# Minibinder variants against an ASCH domain-containing protein

The target is an ASCH domain-containing protein, and the sequence used here may cover just one domain of it. The binder is a helical minibinder of 90 residues.

Target sequence: MADLHLHLKGEYFDQIKAGTKTHEFRSCHKWEKRLGGKSFDRIFIKRGYPKTGDVSRIIQRPWMGYERINITHPHFGLEAIEVFAIRVN

Starting binder: SGRFDADDMKLIRAMAADAEEFDDDLGDMSQALVEIVAQHGSRGEVRLAELYRRRIRSMAAIRTLLRRLVARGVTTVEGYLAVAREVANQ

Co-folded model of the target and the binder:
């Protein structure tokens, strides 16, 4: 079984570390091949692009799945887009 | 010229893919690229990379840099600096 690696902006990484962010979102359009119908052993949540072994910038979680939901985003105008809501807490 | 290892190339490809999806990772990507150069480059090469980073101030510019690094198959510090110079001078 594989591991999933996600690179996040520091703000969102800090929110996951603090426990205040429960889900990380990825566009279904762009991520279907990587996530759709797949299961992983672990998820690695990374602050930016740390080198291997930089443990202060890497959070390991069990893979807890995802939901497909529709959200509105400032960058996508008024229409909702479908995302994977990946459980991270 | 110093050569990037497999982990470095994985990071460069990850940044390139993310740059196509997100509009606001400039600081994290810029920092990671200079850190990769610092592992393999001379002090002079690192200073040049930092100089070019200061001139690469937009997501559009760093996206262009990453696209060129991947498309040209750049694996060395010298190759990186050549592409970074092109982008910094645009």
């Amino acid at each position: 079984m594989a591991d999933l690696h996600l690179h996040l902006k520091g703000e969102y990484f800090d929110q996951i570390k603090a426990g205040t962010k429960t889900h990380e979102f990825r566009s279904c359009h762009k991520w279907e091949k990587r996530l759709g119908g797949k299961s992983f052993d672990r998820i690695f949540i990374k602050r930016g692009y740390p080198k291997t072994g930089d443990v202060s910038r890497i959070i390991q979680r069990p893979w807890m799945g995802y939901e497909r939901i529709n959200i509105t985003h400032p960058h996508f105008g008024l229409e909702a887009i479908e995302v994977f809501a990946i459980r991270v807490n | 010229s110093g050569r990037f290892d497999a982990d470095d190339m994985k990071l460069i490809r990850a940044m390139a893919a993310d740059a196509e999806e997100f509009d606001d990772d400039l600081g994290d990507m810029s920092q990671a690229l200079v850190e990769i150069v610092a592992q393999h480059g001379s002090r002079g090469e690192v200073r040049l990379a930092e100089l070019y980073r200061r001139r690469i101030r937009s997501m559009a510019a760093i996206r262009t840099l990453l696209r060129r690094l991947v498309a040209r198959g750049v694996t060395t510090v010298e190759g990186y600096l050549a592409v970074a110079r092109e982008v910094a001078n645009q």

Much of the target's site lies in loops, which supply Lys9, Gly48 through Thr52, Arg57, His75 and Phe76. His7 and Leu8 come from a strand, while Lys30, Trp31 and Arg34 are helical. The surface thus mixes aromatic rings, such as that of Tyr49, with long, positively charged side chains.

Each mutant is made from the best design so far, called the current lead, and compared with it. All structures and changes in binding are computational predictions, and none is confirmed by measurement.

## 1. E21S

The E21S mutant is predicted to associate with the target about as readily as the starting design, which remains the lead. In the binder's first helix, Glu21 rests against target Lys30 and Trp31 and hydrogen-bonds to the latter. Serine keeps the Trp31 contact, with a backbone hydrogen bond, and adds a hydrogen bond to target Arg34, which may offset the lost Lys30 packing.

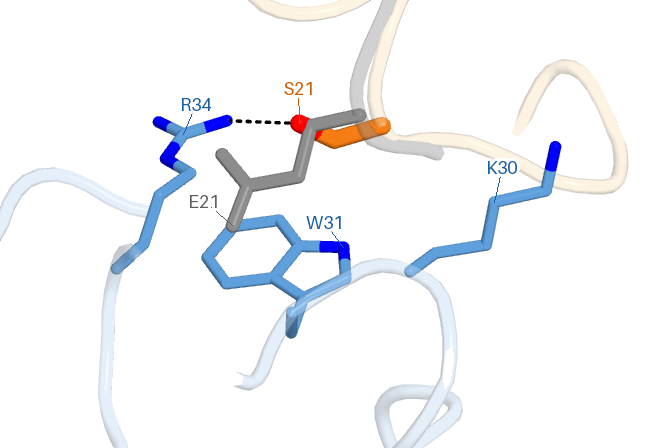
E21S beside target Lys30, Trp31 and Arg34, with the old binder laid onto the new pose; old side chains are gray, new ones orange and target residues blue. In every panel, a dashed line is a polar contact in that particular model; the discussion ignores those that don't recur across predictions.

## 2. M15E

M15E renders the binder less potent in the prediction and is dropped. Met15, in the binder's first helix, lies against target Tyr49. The mutant cannot be placed reliably, so its contacts are unknown, but a carboxylate is probably a poor substitute for a flexible, nonpolar side chain beside an aromatic ring.

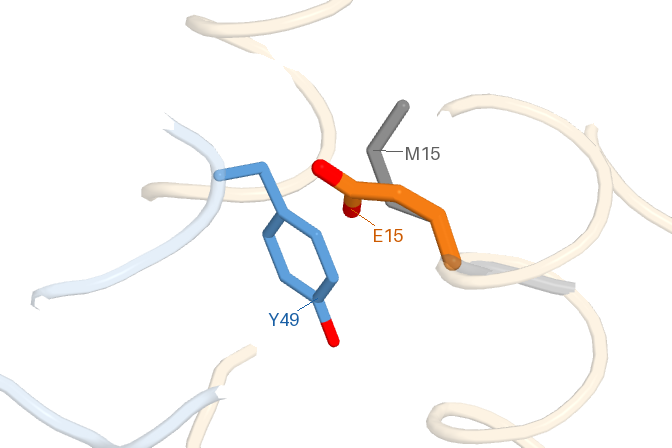
M15E beside target Tyr49, with the mutant laid onto the earlier design's pose.

## 3. Q39Y

The computed effect of Q39Y on binding is detrimental, so glutamine stays. Gln39, in the binder's second helix, contacts target Lys51. No dependable structure emerges with tyrosine. One possibility is that a rigid ring fits beside the lysine less easily than a slender, flexible chain.

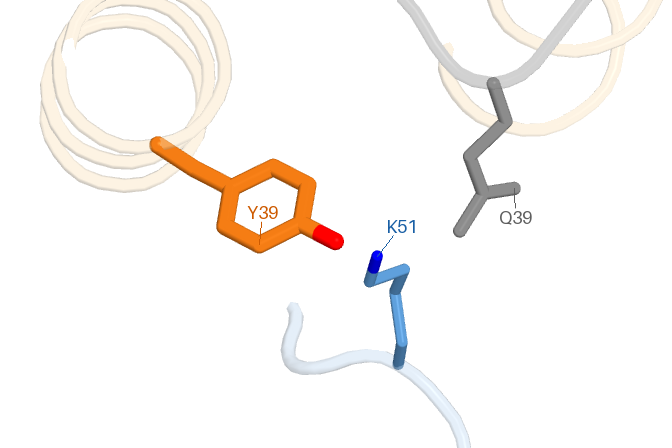
Q39Y beside target Lys51, with the mutant laid onto the earlier design's pose.

## 4. L11I

For L11I, binding is expected to rise, and the mutant becomes the current lead. Leu11, in the binder's first helix, touches target Tyr49, whereas isoleucine reaches both Tyr49 and Lys51. Branching nearer the backbone may give a closer nonpolar fit. Elsewhere, binder Glu20 gains a backbone hydrogen bond to target Lys30, and binder Asp24 trades its salt bridge with target Lys9 for a backbone hydrogen bond.

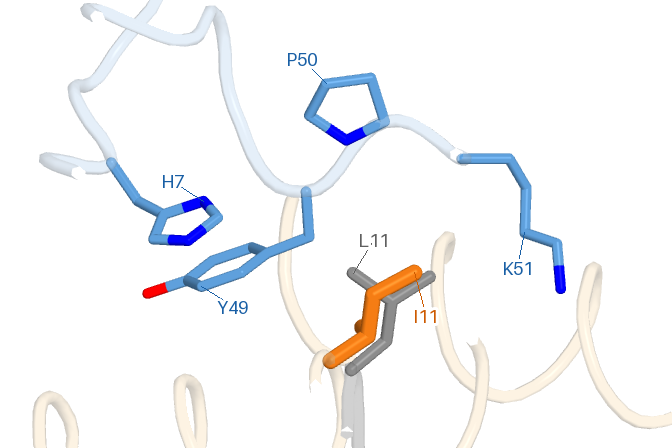
L11I with target His7, Tyr49, Pro50 and Lys51.

## 5. A17L

The A17L mutant is predicted to associate more readily than the current lead and takes its place. Alanine and leucine at this position in the binder's first helix both only graze target Arg34, so the contacts do not explain the gain.

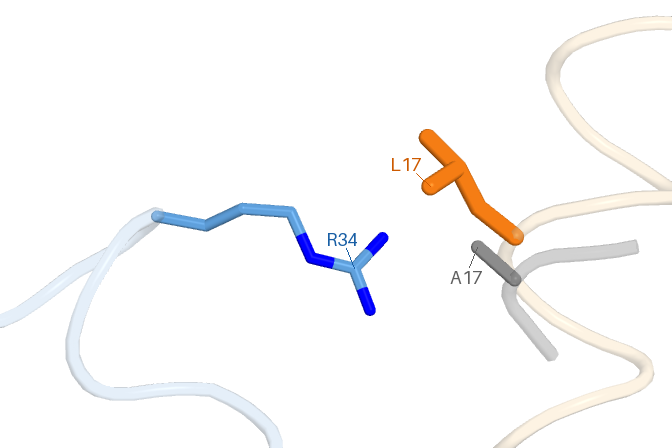
A17L near target Arg34.

## 6. M29I and A60E

Together, M29I and A60E leave the binder's modelled potency about the same, and neither is kept. Met29, in the binder's second helix, leans on target Tyr49, which the shorter isoleucine scarcely reaches. Binder position 60, in the fourth helix, has no lasting target contact with either side chain. Looser packing at position 29 seems tolerable, at least in this pairing.

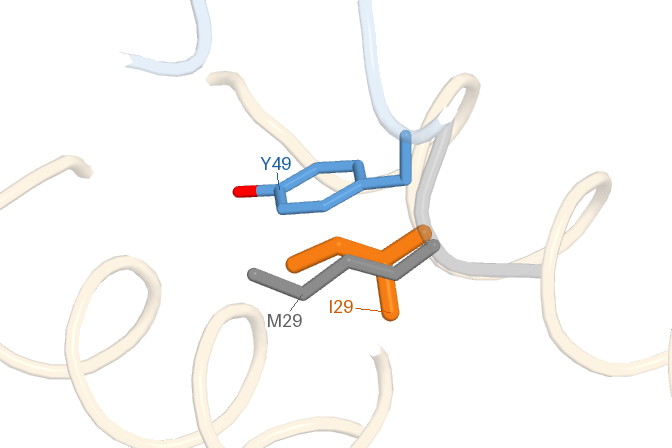
M29I beside target Tyr49.

## 7. M29F and A32V

The predicted effect of M29F with A32V is unfavorable, and the lead stands. In the binder's second helix, Phe29 retains methionine's contact with target Tyr49, and Val32 presses on that ring where alanine only brushes it. Binder Ala14 also gains contact with it, but binder Asp28 loses its own. Binder Asp24 exchanges packing and a backbone hydrogen bond with target Lys9 for a salt bridge. The added bulk may crowd the tyrosine, though neither replacement can be blamed alone.

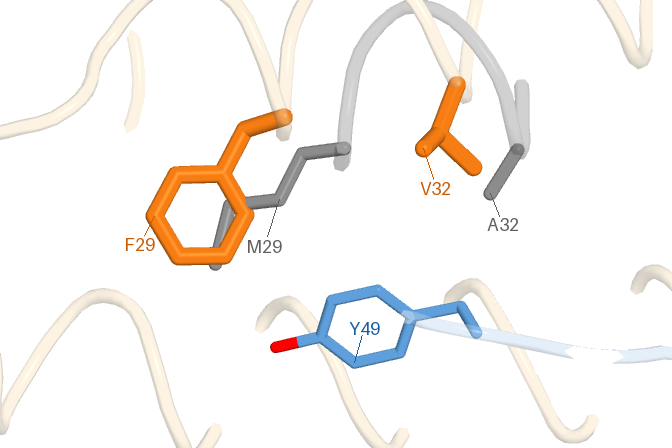
M29F and A32V around target Tyr49.

## 8. I11D

With I11D, binding is expected to fall sharply, so isoleucine stays. Binder Ile11 sits against target Tyr49 and Lys51, while the aspartate mutant has no trustworthy placement. An acid might seem attractive near a lysine, but this position appears to need nonpolar bulk, which aspartate lacks.

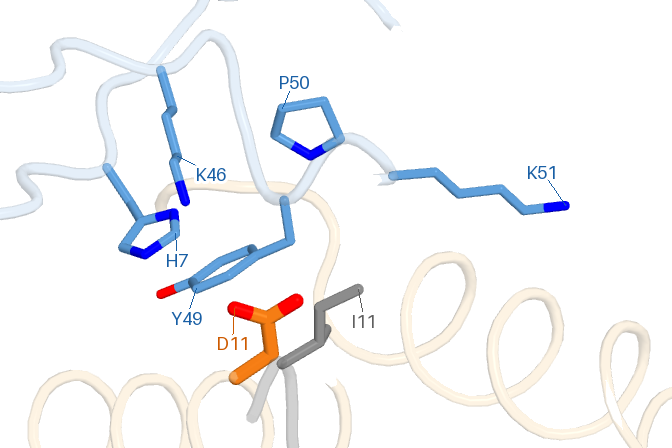
I11D with target His7, Lys46, Tyr49, Pro50 and Lys51.

## 9. F22E and D28W

The mutant carrying F22E and D28W is predicted to associate more readily than the current lead, and both replacements are carried forward. In the binder's second helix, Asp28 contacts only target Tyr49, whereas tryptophan spreads across His7, Leu8, Lys9, Gly48 and Tyr49. In the preceding binder loop, Glu22 gives up phenylalanine's contact with target Arg26 and finds no steady partner.

Binder Asp23 and Asp24 gain salt bridges to target Lys30 and Lys9, respectively, while binder Asp18, Glu20 and Glu21 lose some contacts. The broad indole ring is a plausible source of the gain, but this mutant does not separate the two replacements.

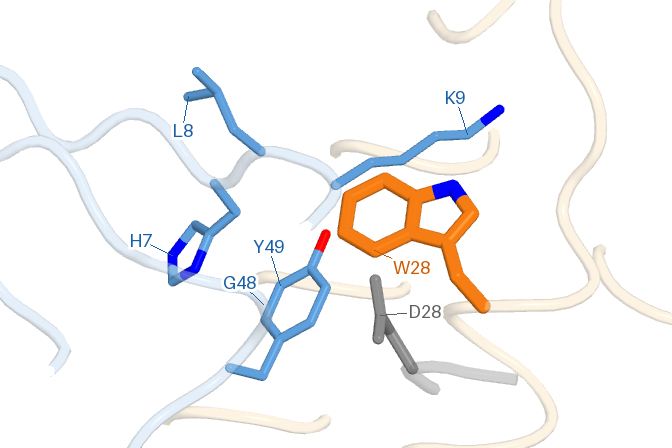
D28W with target His7, Leu8, Lys9, Gly48 and Tyr49.

## 10. D18A and Q39G

D18A with Q39G renders the binder far less potent in the prediction, and both are discarded. Asp18, in the binder's first helix, forms a salt bridge with target Arg34 and a hydrogen bond to target Tyr49. Binder Gln39 now hardly touches target Lys51. The mutant's structure is uncertain. Alanine cannot make the aspartate's polar bonds and glycine tends to weaken helices, so either or both could be responsible.

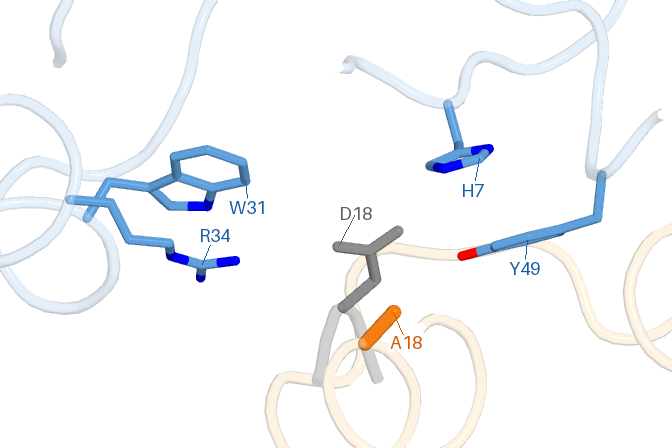
D18A with target His7, Trp31, Arg34 and Tyr49.

## 11. E21Y

The computed effect of E21Y is strongly detrimental, and glutamate is retained. In the current lead, binder Glu21 lies against target Lys30 and Trp31 and forms a salt bridge with Arg34. Tyrosine touches Lys30 and Arg34 but loses both the bridge and the Trp31 contact. Since serine is tolerated in the starting design, a poorly fitting ring is a likelier cause than lost charge alone.

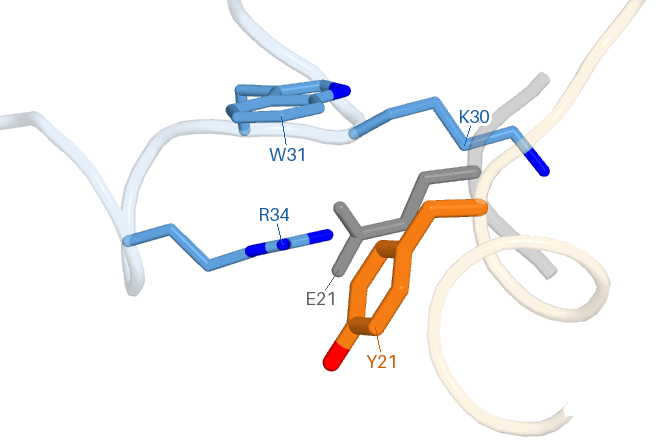
E21Y with target Lys30, Trp31 and Arg34.

## 12. M15L and D23H

For M15L with D23H, binding is expected to drop steeply, and the lead is unchanged. Binder Leu15 contacts target Tyr49, as methionine does. In the binder's loop, Asp23 packs and forms a salt bridge with target Lys30, whereas histidine merely skims target Arg26 and Phe76. Binder Asp24 also loses its bridge to target Lys9. The lost charge pairs may outweigh new contacts from binder Ala14 and Gln39, although a cost from M15L cannot be excluded.

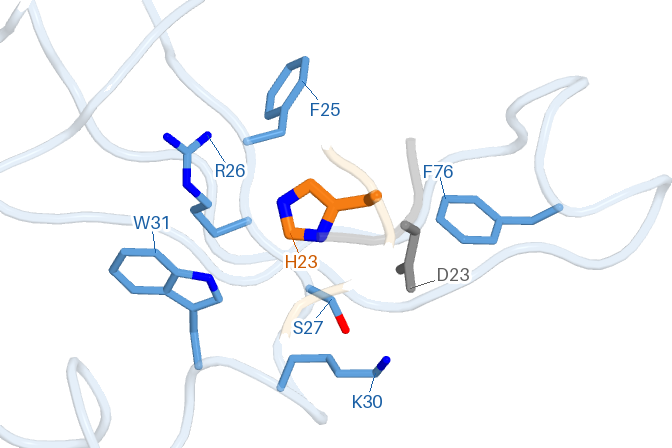
D23H with target Phe25, Arg26, Ser27, Lys30, Trp31 and Phe76.

## 13. Q39R

The Q39R mutant is predicted to associate more readily than the current lead and succeeds it. Where binder Gln39 only grazes target Lys51, arginine packs against it, while binder Ile11 loses its contact with that lysine. Two positive charges now lie close together, so the contacts explain the gain only partly. Nearby acidic binder residues may soften the repulsion.

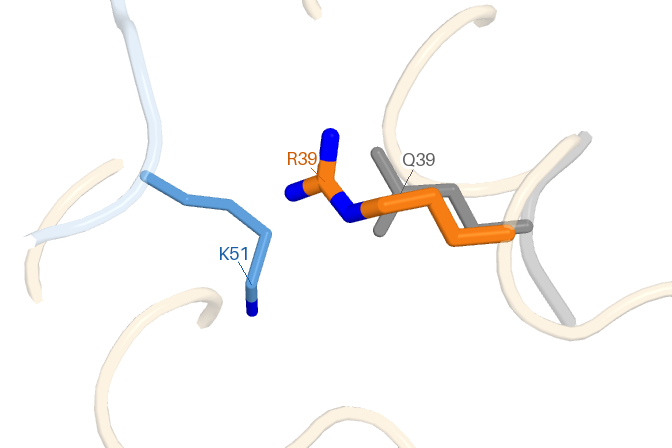
Q39R beside target Lys51.

## 14. D8P

D8P greatly lowers the binder's modelled potency and is not kept. Asp8, early in the binder's first helix, forms a salt bridge with target Lys51, while proline makes no stable target contact. Binder Asp5 and Asp7 lose their bridges to the same lysine, and binder Arg39 no longer holds its charge near it. Proline lacks a backbone amide hydrogen and may distort this whole acidic segment.

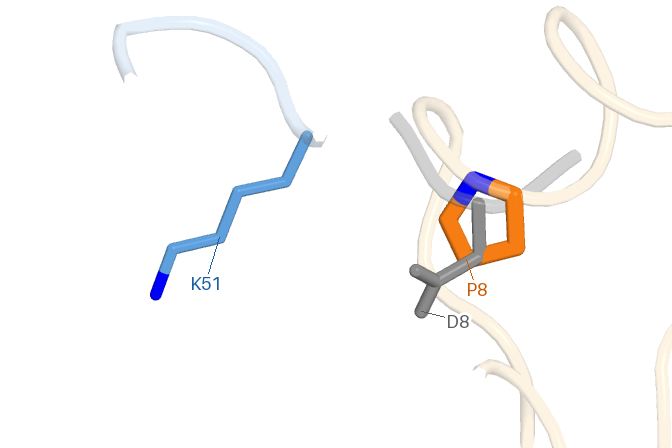
D8P near target Lys51.

## 15. D24W

The predicted effect of D24W is highly unfavorable, so aspartate stays. In the binder's loop, Asp24 pairs with the charge of target Lys9. Tryptophan instead lies against target His73, His75 and Phe76, and binder Asp25 takes over the salt bridge. The extra contacts apparently do not make up for removing a small acid from this spot, perhaps because the loop must adjust.

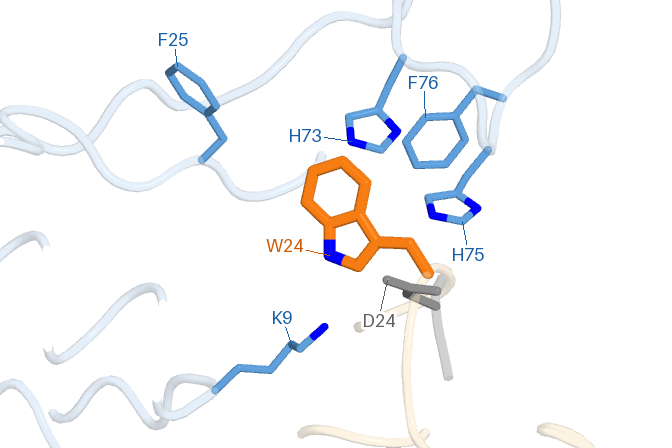
D24W with target Lys9, Phe25, His73, His75 and Phe76.

## 16. E21R

For E21R, binding is expected to hold roughly level, and the lead stands. Binder Glu21 contacts target Lys30 and bridges to Arg34, whereas arginine settles against target Trp31. Binder Leu17 loses its packing on target Arg34, and binder Asp18 its salt bridge there. Contact with the indole may compensate, suggesting that position 21 does not require a negative charge.

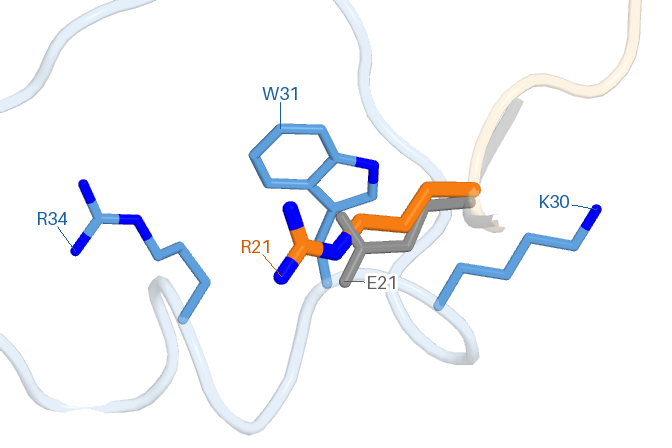
E21R with target Lys30, Trp31 and Arg34.

## 17. W28Q and E35W

The mutant with W28Q and E35W is predicted to associate less readily than the current lead and is set aside. Of the broad patch covered by binder Trp28, glutamine keeps only target Lys9. Binder Ile11 and Ala32 also lose contact with target Tyr49. Position 35, in the binder's second helix, barely reaches target Arg57 before or after, so W28Q is the likelier cause, though it is not isolated here.

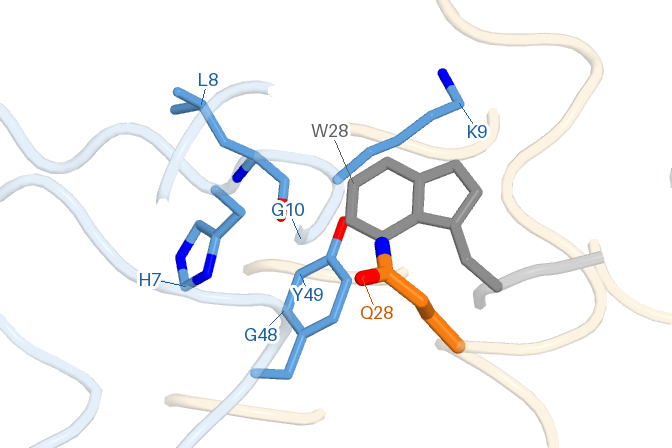
W28Q with target His7, Leu8, Lys9, Gly10, Gly48 and Tyr49.

## 18. W28L

W28L renders the binder less potent in the prediction, and tryptophan is retained. Binder Leu28 keeps target Gly48 and Tyr49 but loses His7, Leu8 and Lys9. A new salt bridge from binder Glu22 to target Arg26 and a backbone hydrogen bond from binder Asp24 to target Lys9 appear insufficient to compensate. This single replacement suggests that the indole's reach matters beyond its nonpolar character.

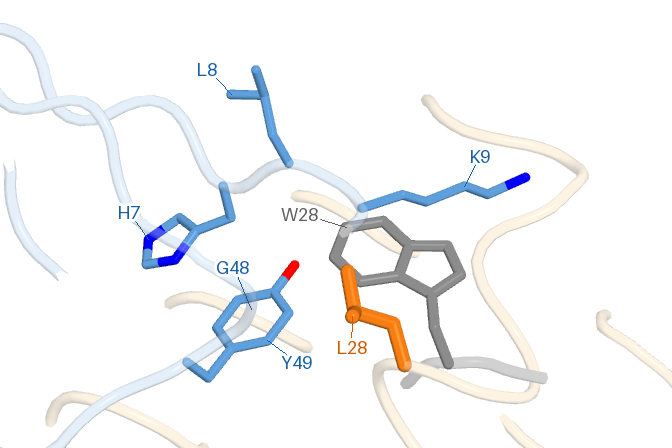
W28L with target His7, Leu8, Lys9, Gly48 and Tyr49.

## 19. L17Y

The computed effect of L17Y is severely detrimental, so leucine stays. In the current lead, binder Leu17 rests against target Arg34. The mutant yields no reliable bound structure. Given that leucine outranks both alanine and tyrosine, a medium-sized aliphatic side chain may suit this space best.

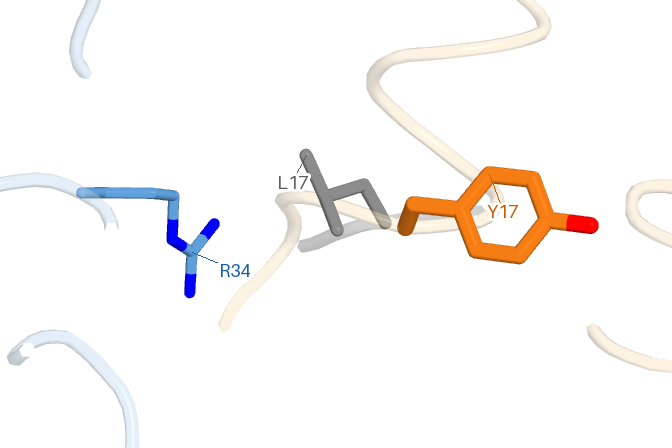
L17Y near target Arg34.

## The final design and what the target wants

The best design overall is mutant 13, which carries L11I, A17L, F22E, D28W and Q39R. It is predicted to bind far better than the starting design, and its interface is modelled with confidence.

Final binder: SGRFDADDMKIIRAMALDAEEEDDDLGWMSQALVEIVARHGSRGEVRLAELYRRRIRSMAAIRTLLRRLVARGVTTVEGYLAVAREVANQ

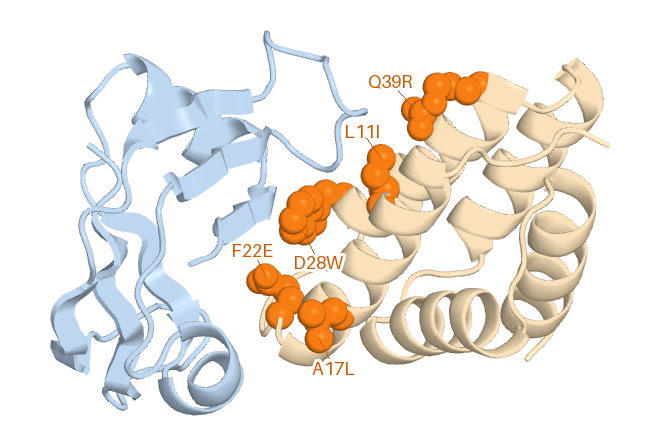
The whole final complex, with the target pale blue, the binder pale orange and the side chains that differ from the start as orange spheres.

The predictions favor a nonpolar cradle around target Tyr49, built from binder Ile11, Met15, Trp28, Met29 and Ala32. Isoleucine is preferred at position 11, and position 28 does best with a large aromatic ring that also reaches target His7, Leu8 and Lys9.

Around this core, they favor acids facing the target's positive charges. Binder Asp5, Asp7 and Asp8 meet target Lys51, binder Asp23 meets target Lys30, and binder Asp24 meets target Lys9. Binder Asp18 links target Arg34 and Tyr49. Binder Glu21 also pairs with that arginine, although serine or arginine serves about as well at position 21. Leucine suits binder position 17, beside target Arg34, and arginine suits position 39 despite the like charge of target Lys51.

The predictions argue against acids at binder positions 11 and 15, smaller side chains at 28, enlarging 29 and 32 together, and proline at 8. They also disfavor tyrosine at 17, 21 or 39 and tryptophan at 24. Keeping the binder's Asp18 and Asp23 looks prudent as well, although the evidence for each comes from a double replacement.